# A nanobody against an alphaproteobacterial helix-turn-helix protein

The target is a helix-turn-helix protein from Alphaproteobacteria, possibly a single domain of it: MTPDQVLSIREALDLTQAELASVMGYGKAVRVSELERGARKPSPAAERLLKAYAAGYRPDDWPKVVSKKGADNG

The starting binder is a nanobody (VHH): EVQLVESGGGLVQAGGSLRLSCVASGISISYRALAWYRQPPGNERDWVATIIEEFTFYADSVKGRFTVSRDNAKNTLYLQMNSLEPEDTATYYCWDIRRDIWGQGTLVTVSS

Co-folded model of the target and the binder:
């Protein structure tokens, strides 16, 4: 999985780097930033989880407002 | 407003092919995350495929047989379905992941 793919998935999910880090089990947003810049490669487990999110899987701790503007909750 | 409308469903024999279309209005499909889901009769909706920008992702059950693509000029998402099996019988929906908007579905029936 390339840095561009990671960025594209996060933007498609309408998540900040901090929000994605949280649902990936990372402690800090910088872990997502490193993947998106190519400073690190995602582990096989991280790739599978990103693909699951791209497929519509949502864990219980998914941010309830996926847009900063509070889109369709309105 | 924003609408997704599926078409192209029908009756086809096993081994056959169909191409489904999902025409979007009110939004551009360029670079959007869009997905195909299907709901077999009497069952829950199952994920089929997702397209994000140029990247595509498939359920294991359809890999090698189904291809998702988009035509930005026609604002249309496609699902090319080959080597159809009776297990592929379902109502197929397109889904805008970000807006959580579903189409009304198109029925595909695969006879043996």
């Amino acid at each position: 999985m390339t840095p561009d793919q990671v960025l594209s998935i996060r933007e498609a999910l309408d998540l900040t780097q901090a929000e994605l880090a949280s649902v990936m089990g990372y402690g800090k947003a910088v872990r997502v930033s490193e993947l998106e810049r190519g400073a690190r490669k995602p582990s096989p487990a991280a790739e599978r989880l990103l693909k699951a999110y791209a497929a519509g899987y949502r864990p219980d701790d998914w941010p309830k407002v996926v847009s900063k503007k509070g889109a369709d909750n309105g | 407003e924003v609408q997704l409308v599926e078409s192209g469903g029908g009756l086809v024999q096993a081994g056959g092919s169909l191409r489904l279309s999902c025409v979007a209005s009110g939004i551009s499909i360029s670079y959007r995350a869009l997905a195909w889901y299907r709901q077999p009769p009497g069952n829950e909706r199952d994920w089929v495929a997702t397209i994000i920008e140029e990247f595509t992702f498939y359920a294991d059950s359809v890999k090698g047989r189904f291809t998702v693509s988009r035509d930005n000029a026609k604002n249309t998402l496609y699902l090319q379905m080959n080597s159809l099996e009776p297990e592929d019988t379902a109502t197929y929906y397109c889904w805008d992941i970000r807006r959580d908007i579903w189409g009304q579905g198109t029925l595909v029936t695969v006879s043996s």

The site is mostly helical. It includes the target's N-terminal stretch from D4 to L13, a later segment from K51 to A55, and nearby loop residues such as D14, G56 and R58. Numbering runs sequentially along each chain, without an antibody scheme.

All structures and outcomes here are computed, and none is measured. Each step makes its substitutions in the running best and is compared with it. At first this is the starting nanobody, whose position on the target cannot be reliably predicted.

## CDR2 and the flanking loops

Step 1 combines T50W in CDR2 with W95N in CDR3, and it ranks worse. One site gains a large aromatic ring while the other loses one. Neither design docks reliably, so no contact explains the drop.

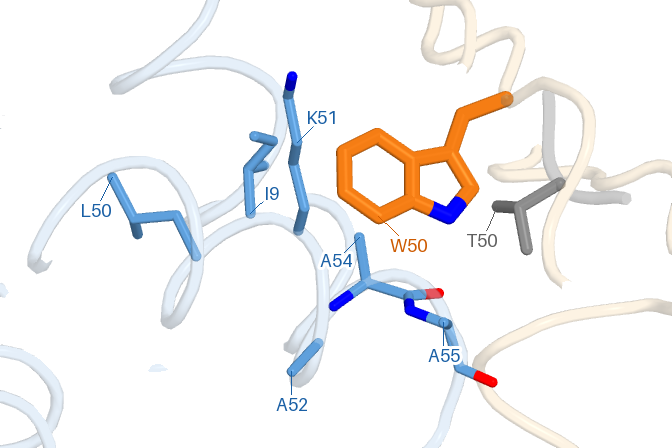
T50W near target I9, K51, A54 and A55, with the old side chain gray, the new one orange and target residues blue. Here and below, any dashes link polar atoms that lie close in one sampled model; the text follows the consensus of the predictions, so the two can differ.

Step 2, A33V in CDR1 with R98Q in CDR3, is predicted to be deleterious. Valine adds bulk and glutamine removes a positive charge, but with the pose still uncertain, either could be responsible.

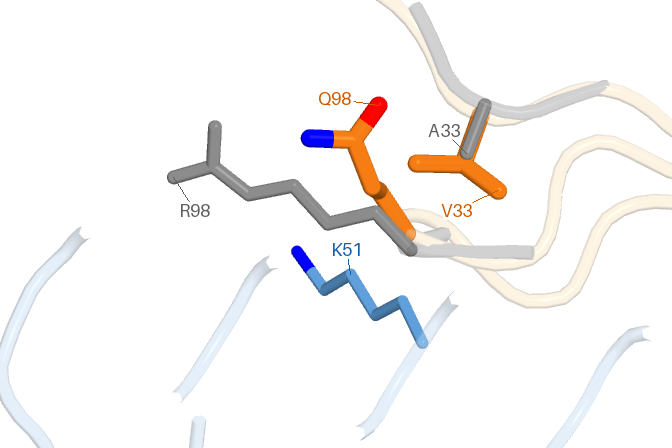
A33V and R98Q with target K51, the old binder laid onto the new pose.

In step 3, I52L and F55R, both in CDR2, rank lower. Leucine moves the branch point of an aliphatic side chain, and arginine replaces a hydrophobic ring with a charge. There are no dependable contacts to compare.

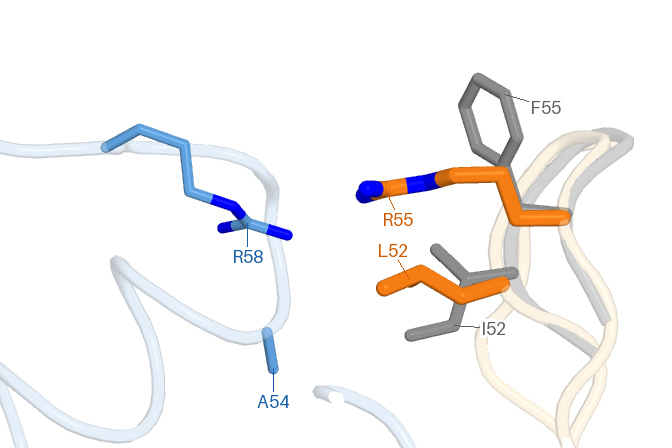
I52L and F55R with target A54 and R58, the old binder laid onto the new pose.

Step 4 pairs T50S with I52V and is predicted to be neutral. Each side chain loses a carbon but keeps its character, a hydroxyl at 50 and a branched hydrocarbon at 52. Docking remains unresolved, and the pair is not kept.

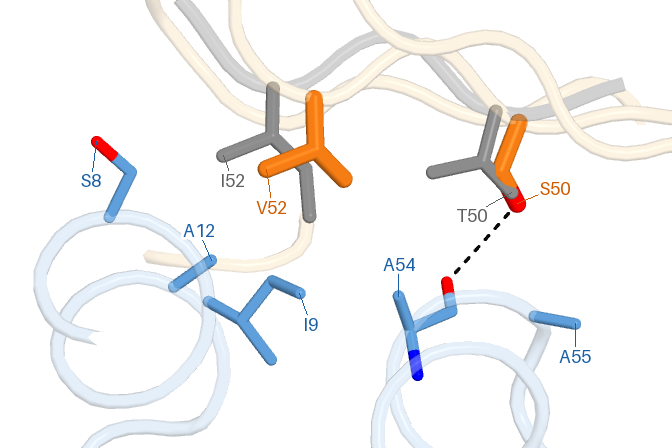
T50S and I52V beside target S8, I9, A12, A54 and A55.

At the same positions, step 5 tries T50V and I52H, which rank worse. Valine keeps threonine's shape without its hydroxyl, while histidine introduces a polar ring. The change in chemistry may matter, though no settled pose shows how.

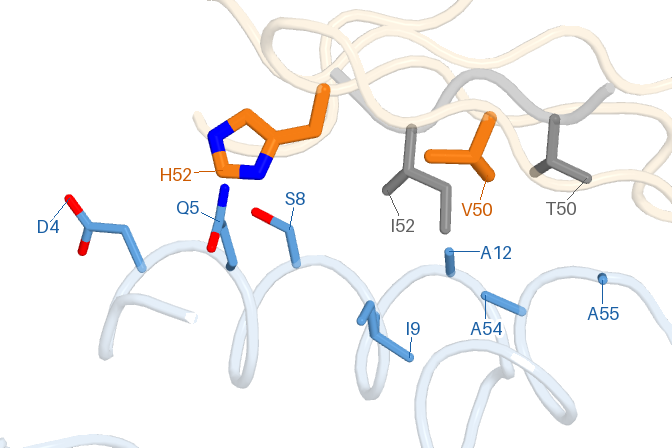
T50V and I52H with target Q5, S8, I9, A12, A54 and A55.

T50A alone, in step 6, also ranks lower. Alanine, valine and tryptophan all lack a hydroxyl and all appear in worse designs, whereas serine appears in a neutral one. This suggests that the hydroxyl is useful, although only alanine is tested in isolation and the pose is still unclear.

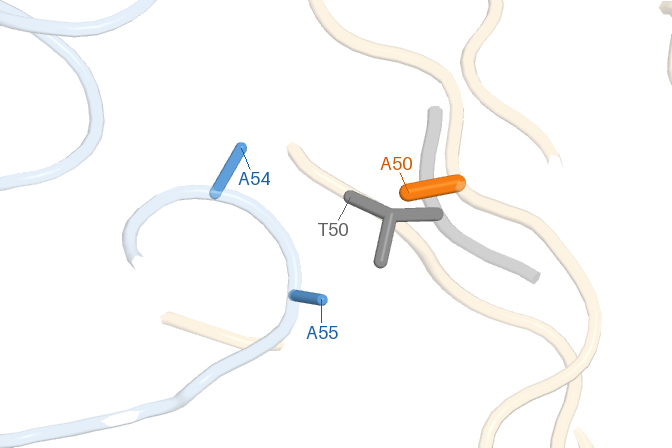
T50A beside target A54 and A55.

## CDR2 and CDR3 along the target's helices

Step 7 introduces E53K in CDR2 and R99Y in CDR3, and the design ranks better. The nanobody now has a defined pose, in which its K53 lies against target S8 and its Y99 makes no lasting contact. The target helix carries acidic D4 and E11, so replacing a negative charge with a positive one plausibly suits it. However, no salt bridge from K53 is seen, and neither substitution is tested alone. Both enter the running best.

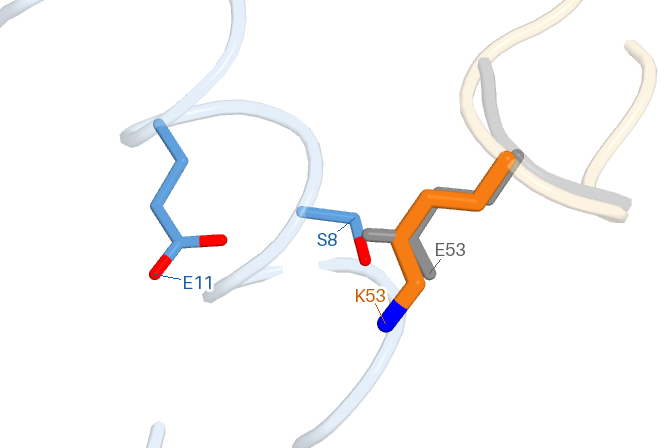
E53K with target S8 and E11.

The CDR3 substitutions of step 8, I97M and Y99L, are predicted to be beneficial. Binder I97 only grazes target A54 and R58, whereas M97 rests against target A12 and A54. A flexible, unbranched side chain may fit better over these small alanines. Binder F57 also gains contact with target Q5, while position 99 stays out of steady contact. The credit is shared, and both are carried forward.

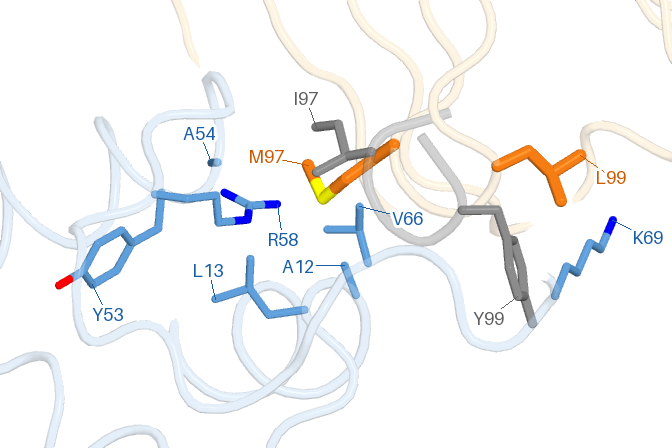
I97M and Y99L with target A12, L13, Y53, A54 and R58.

Step 9 makes F55P in CDR2 and ranks far worse. The phenylalanine covers target D4, Q5 and S8, and with proline the nanobody no longer docks reliably. Proline removes that broad aromatic surface and also constrains the backbone, so lost packing, a distorted loop or both may be the cause.

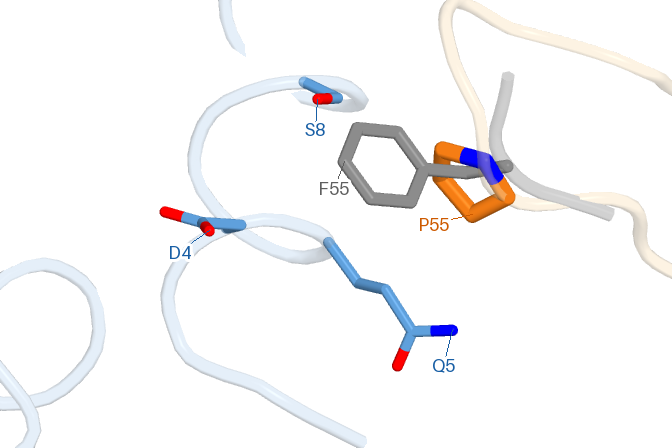
F55P beside target D4, Q5 and S8.

## CDR1 and the central contacts

With I29L and Y31G in CDR1, step 10 ranks about the same. Neither position touches the target consistently before or after, which fits the lack of effect even when a whole ring is removed. The running best is unchanged.

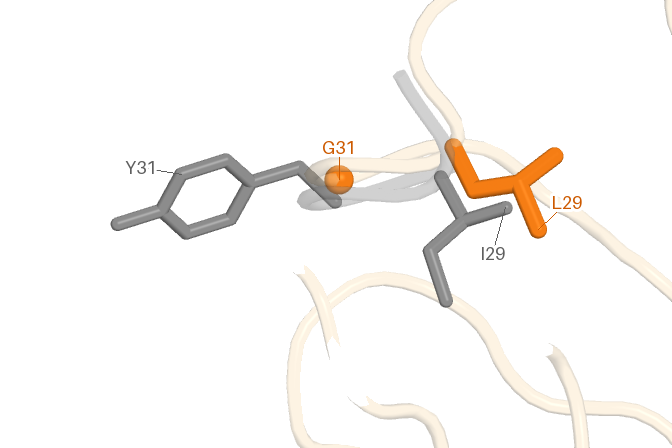
I29L and Y31G, with no target residue close enough to draw.

Step 11 combines I52F in CDR2 with L99Y in CDR3 and is predicted to be strongly deleterious. Binder I52 sits against target S8, I9 and A12, neighbors on one helical face, and the variant loses its defined pose. Since L99 has no steady contact and tyrosine was compatible with docking there in step 7, suspicion falls on the phenylalanine.

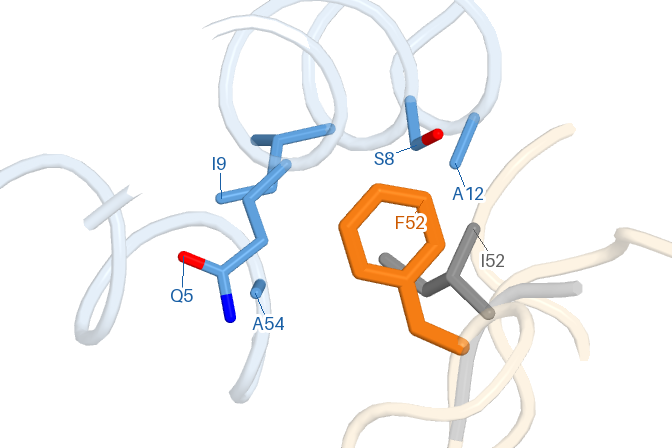
I52F with target Q5, S8, I9, A12 and A54.

In step 12, Y58N in CDR2 and M97Y in CDR3 rank lower. Binder position 58 keeps its hydrogen bond to target K51, which uses the binder's backbone and so can survive a side-chain change. Y97 still touches target A12, but trades methionine's packing against target A54 for a hydrogen bond to that residue's backbone.

Meanwhile, binder T50 loses both its packing and its own hydrogen bond with A54, and binder W95 loses contact with target G56. The tyrosine may be displacing its neighbors, though Y58N could contribute. A new hydrogen bond has to be weighed against what is lost around it.

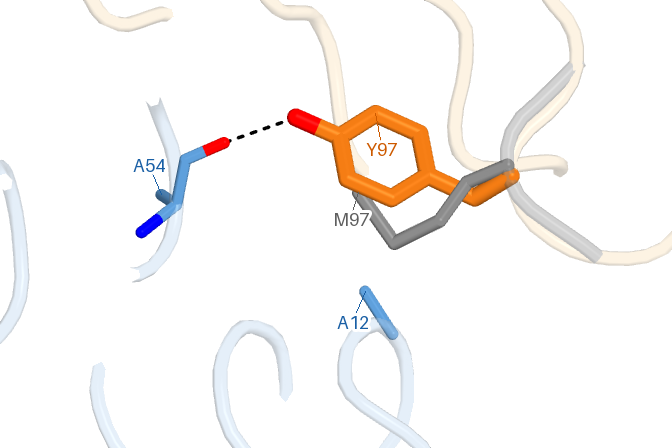
M97Y with target A12 and A54, the old binder laid onto the new pose.

Step 13 tests I52F by itself, and it ranks far lower. The contacts with target S8, I9 and A12 again give way to an uncertain pose, so this substitution is enough to account for step 11. A rigid ring probably fits poorly where the compact isoleucine meets the helix.

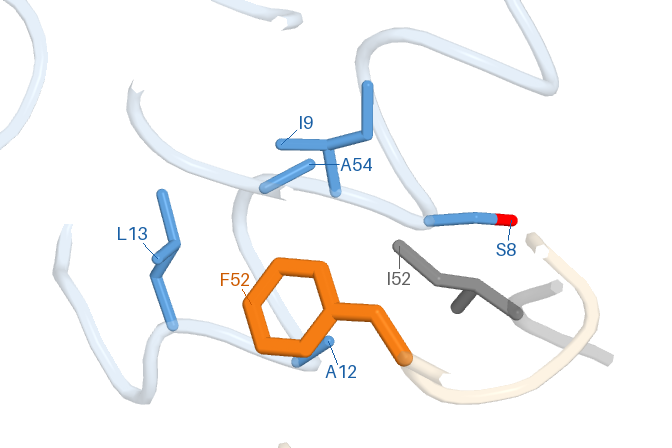
I52F with target S8, I9, A12, L13 and A54.

## Around target Q5 and K51

S30K in CDR1 and F57Y in CDR2 make up step 14, which ranks higher. Binder F57 touches target M1, Q5 and I9. Y57 keeps I9, gives up M1, reaches target K51 and forms a hydrogen bond with Q5. Tyrosine seems suited to this mixed surface, offering a ring for packing and a hydroxyl for a polar partner.

The gain comes despite the loss of a salt bridge between binder D60 and target K51. Position 30 has no steady contact with either side chain, but a contribution from it cannot be excluded. Both substitutions join the running best.

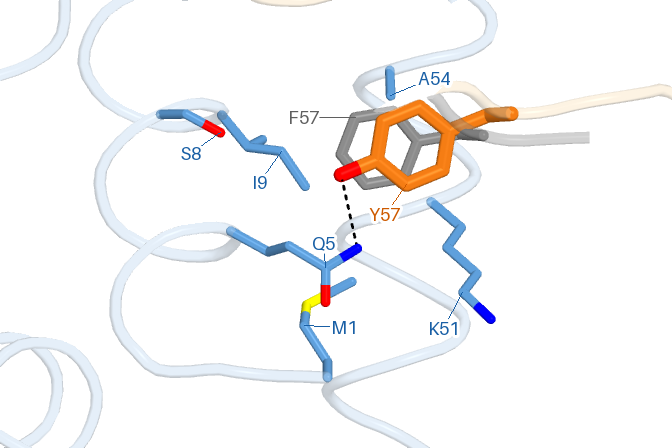
F57Y with target M1, Q5, I9 and K51.

Step 15, Y57L, is predicted to be deleterious. Leucine retains contact with target K51 but loses target I9 and the hydrogen bond to Q5. Elsewhere, binder A33 gains target A12, and binder F55 picks up target I9 while losing D4. These shifts apparently do not compensate for the missing ring and hydroxyl.

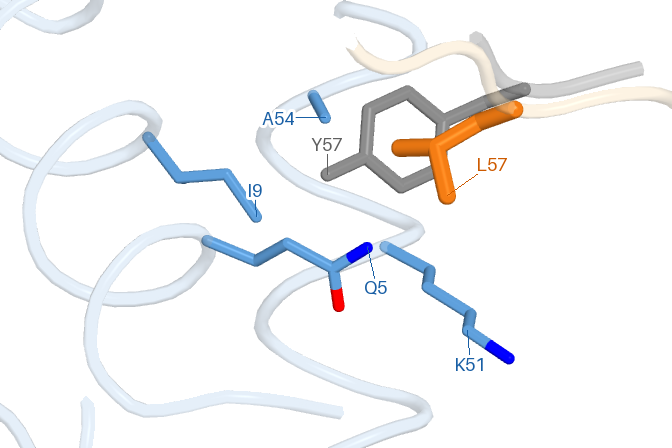
Y57L with target Q5, I9, K51 and A54.

## Around target A12 and D14, and CDR1

Step 16 pairs I52T in CDR2 with R98Y in CDR3 and ranks far worse, with no reliable pose left. Threonine puts a smaller, polar group where isoleucine meets target S8, I9 and A12. Tyrosine cannot reproduce the salt bridge between binder R98 and target D14. Either loss could be costly, and the step does not separate them.

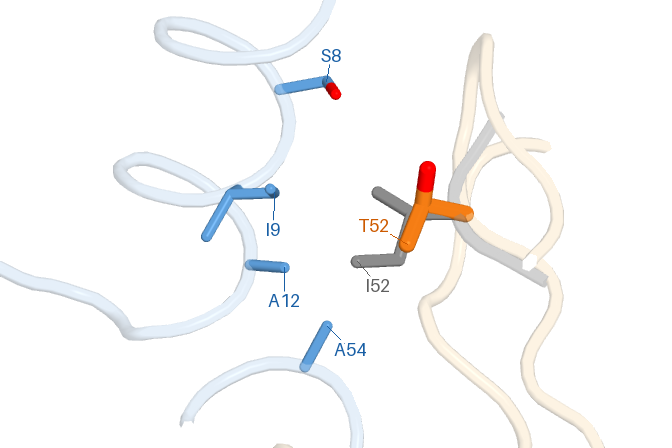
I52T with target S8, I9, A12 and A54, the variant laid onto the earlier design's pose.

In step 17, Y31G alone ranks better and is kept. Neither residue at this CDR1 position steadily touches the target, yet binder R98 gains a hydrogen bond to the backbone of target E11. Any effect is presumably indirect, perhaps through extra room or flexibility in the loops. The same substitution was part of the neutral step 10, where I29L accompanied it and S30K and F57Y were absent, so its benefit may depend on context.

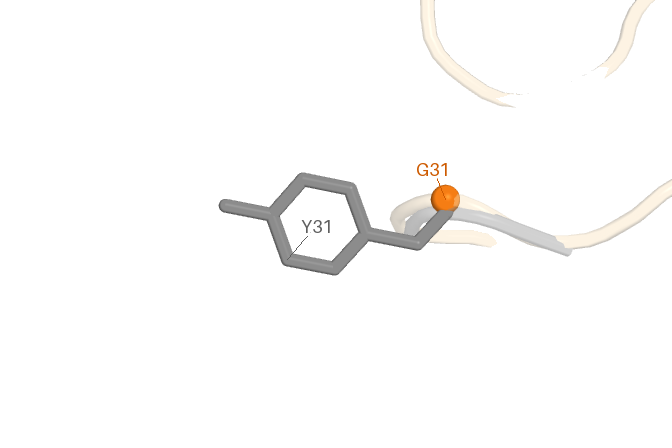
Y31G, with no target residue close enough to draw.

## The assembled interface

The best design overall comes from step 17. It carries S30K, Y31G, E53K, F57Y, I97M and R99L, ranks far better than the start and has a confidently predicted interface.

Its sequence is: EVQLVESGGGLVQAGGSLRLSCVASGISIKGRALAWYRQPPGNERDWVATIIKEFTYYADSVKGRFTVSRDNAKNTLYLQMNSLEPEDTATYYCWDMRLDIWGQGTLVTVSS

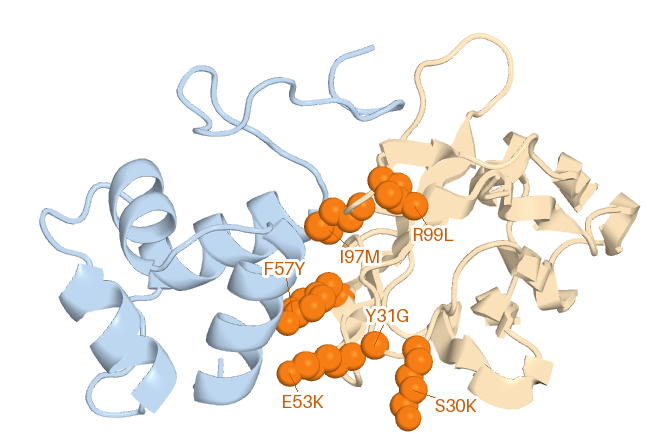
The final complex, with the target pale blue, the binder pale orange and side chains that differ from the start as orange spheres.

The predictions favor a binder that covers the target's small helical residues with closely fitting side chains. Binder I52 meets target S8, I9 and A12, while the flexible M97 spans target A12 and A54. Position 50 appears to need a small hydroxyl-bearing residue, and T50 both touches target A54 and hydrogen-bonds to its backbone. From the framework, binder W47 rests against target A55 and binder Y37 hydrogen-bonds to the A55 backbone, though neither was varied.

Around this center, aromatic and basic residues are favored. Binder F55 covers target D4, Q5 and S8, and binder Y57 lies against target I9 and K51, although its hydrogen bond to Q5 is not among the final contacts. Binder K53 sits against target S8. Binder R98 hydrogen-bonds to the target's E11 backbone and touches D14, no longer as a clear salt bridge.

The clearest substitutions to avoid are phenylalanine at 52, proline at 55, leucine at 57 and alanine at 50. With less certainty, because they were tested only in pairs, the predictions also disfavor polar residues at 52, tyrosine at 97 and removal of the charge at 98.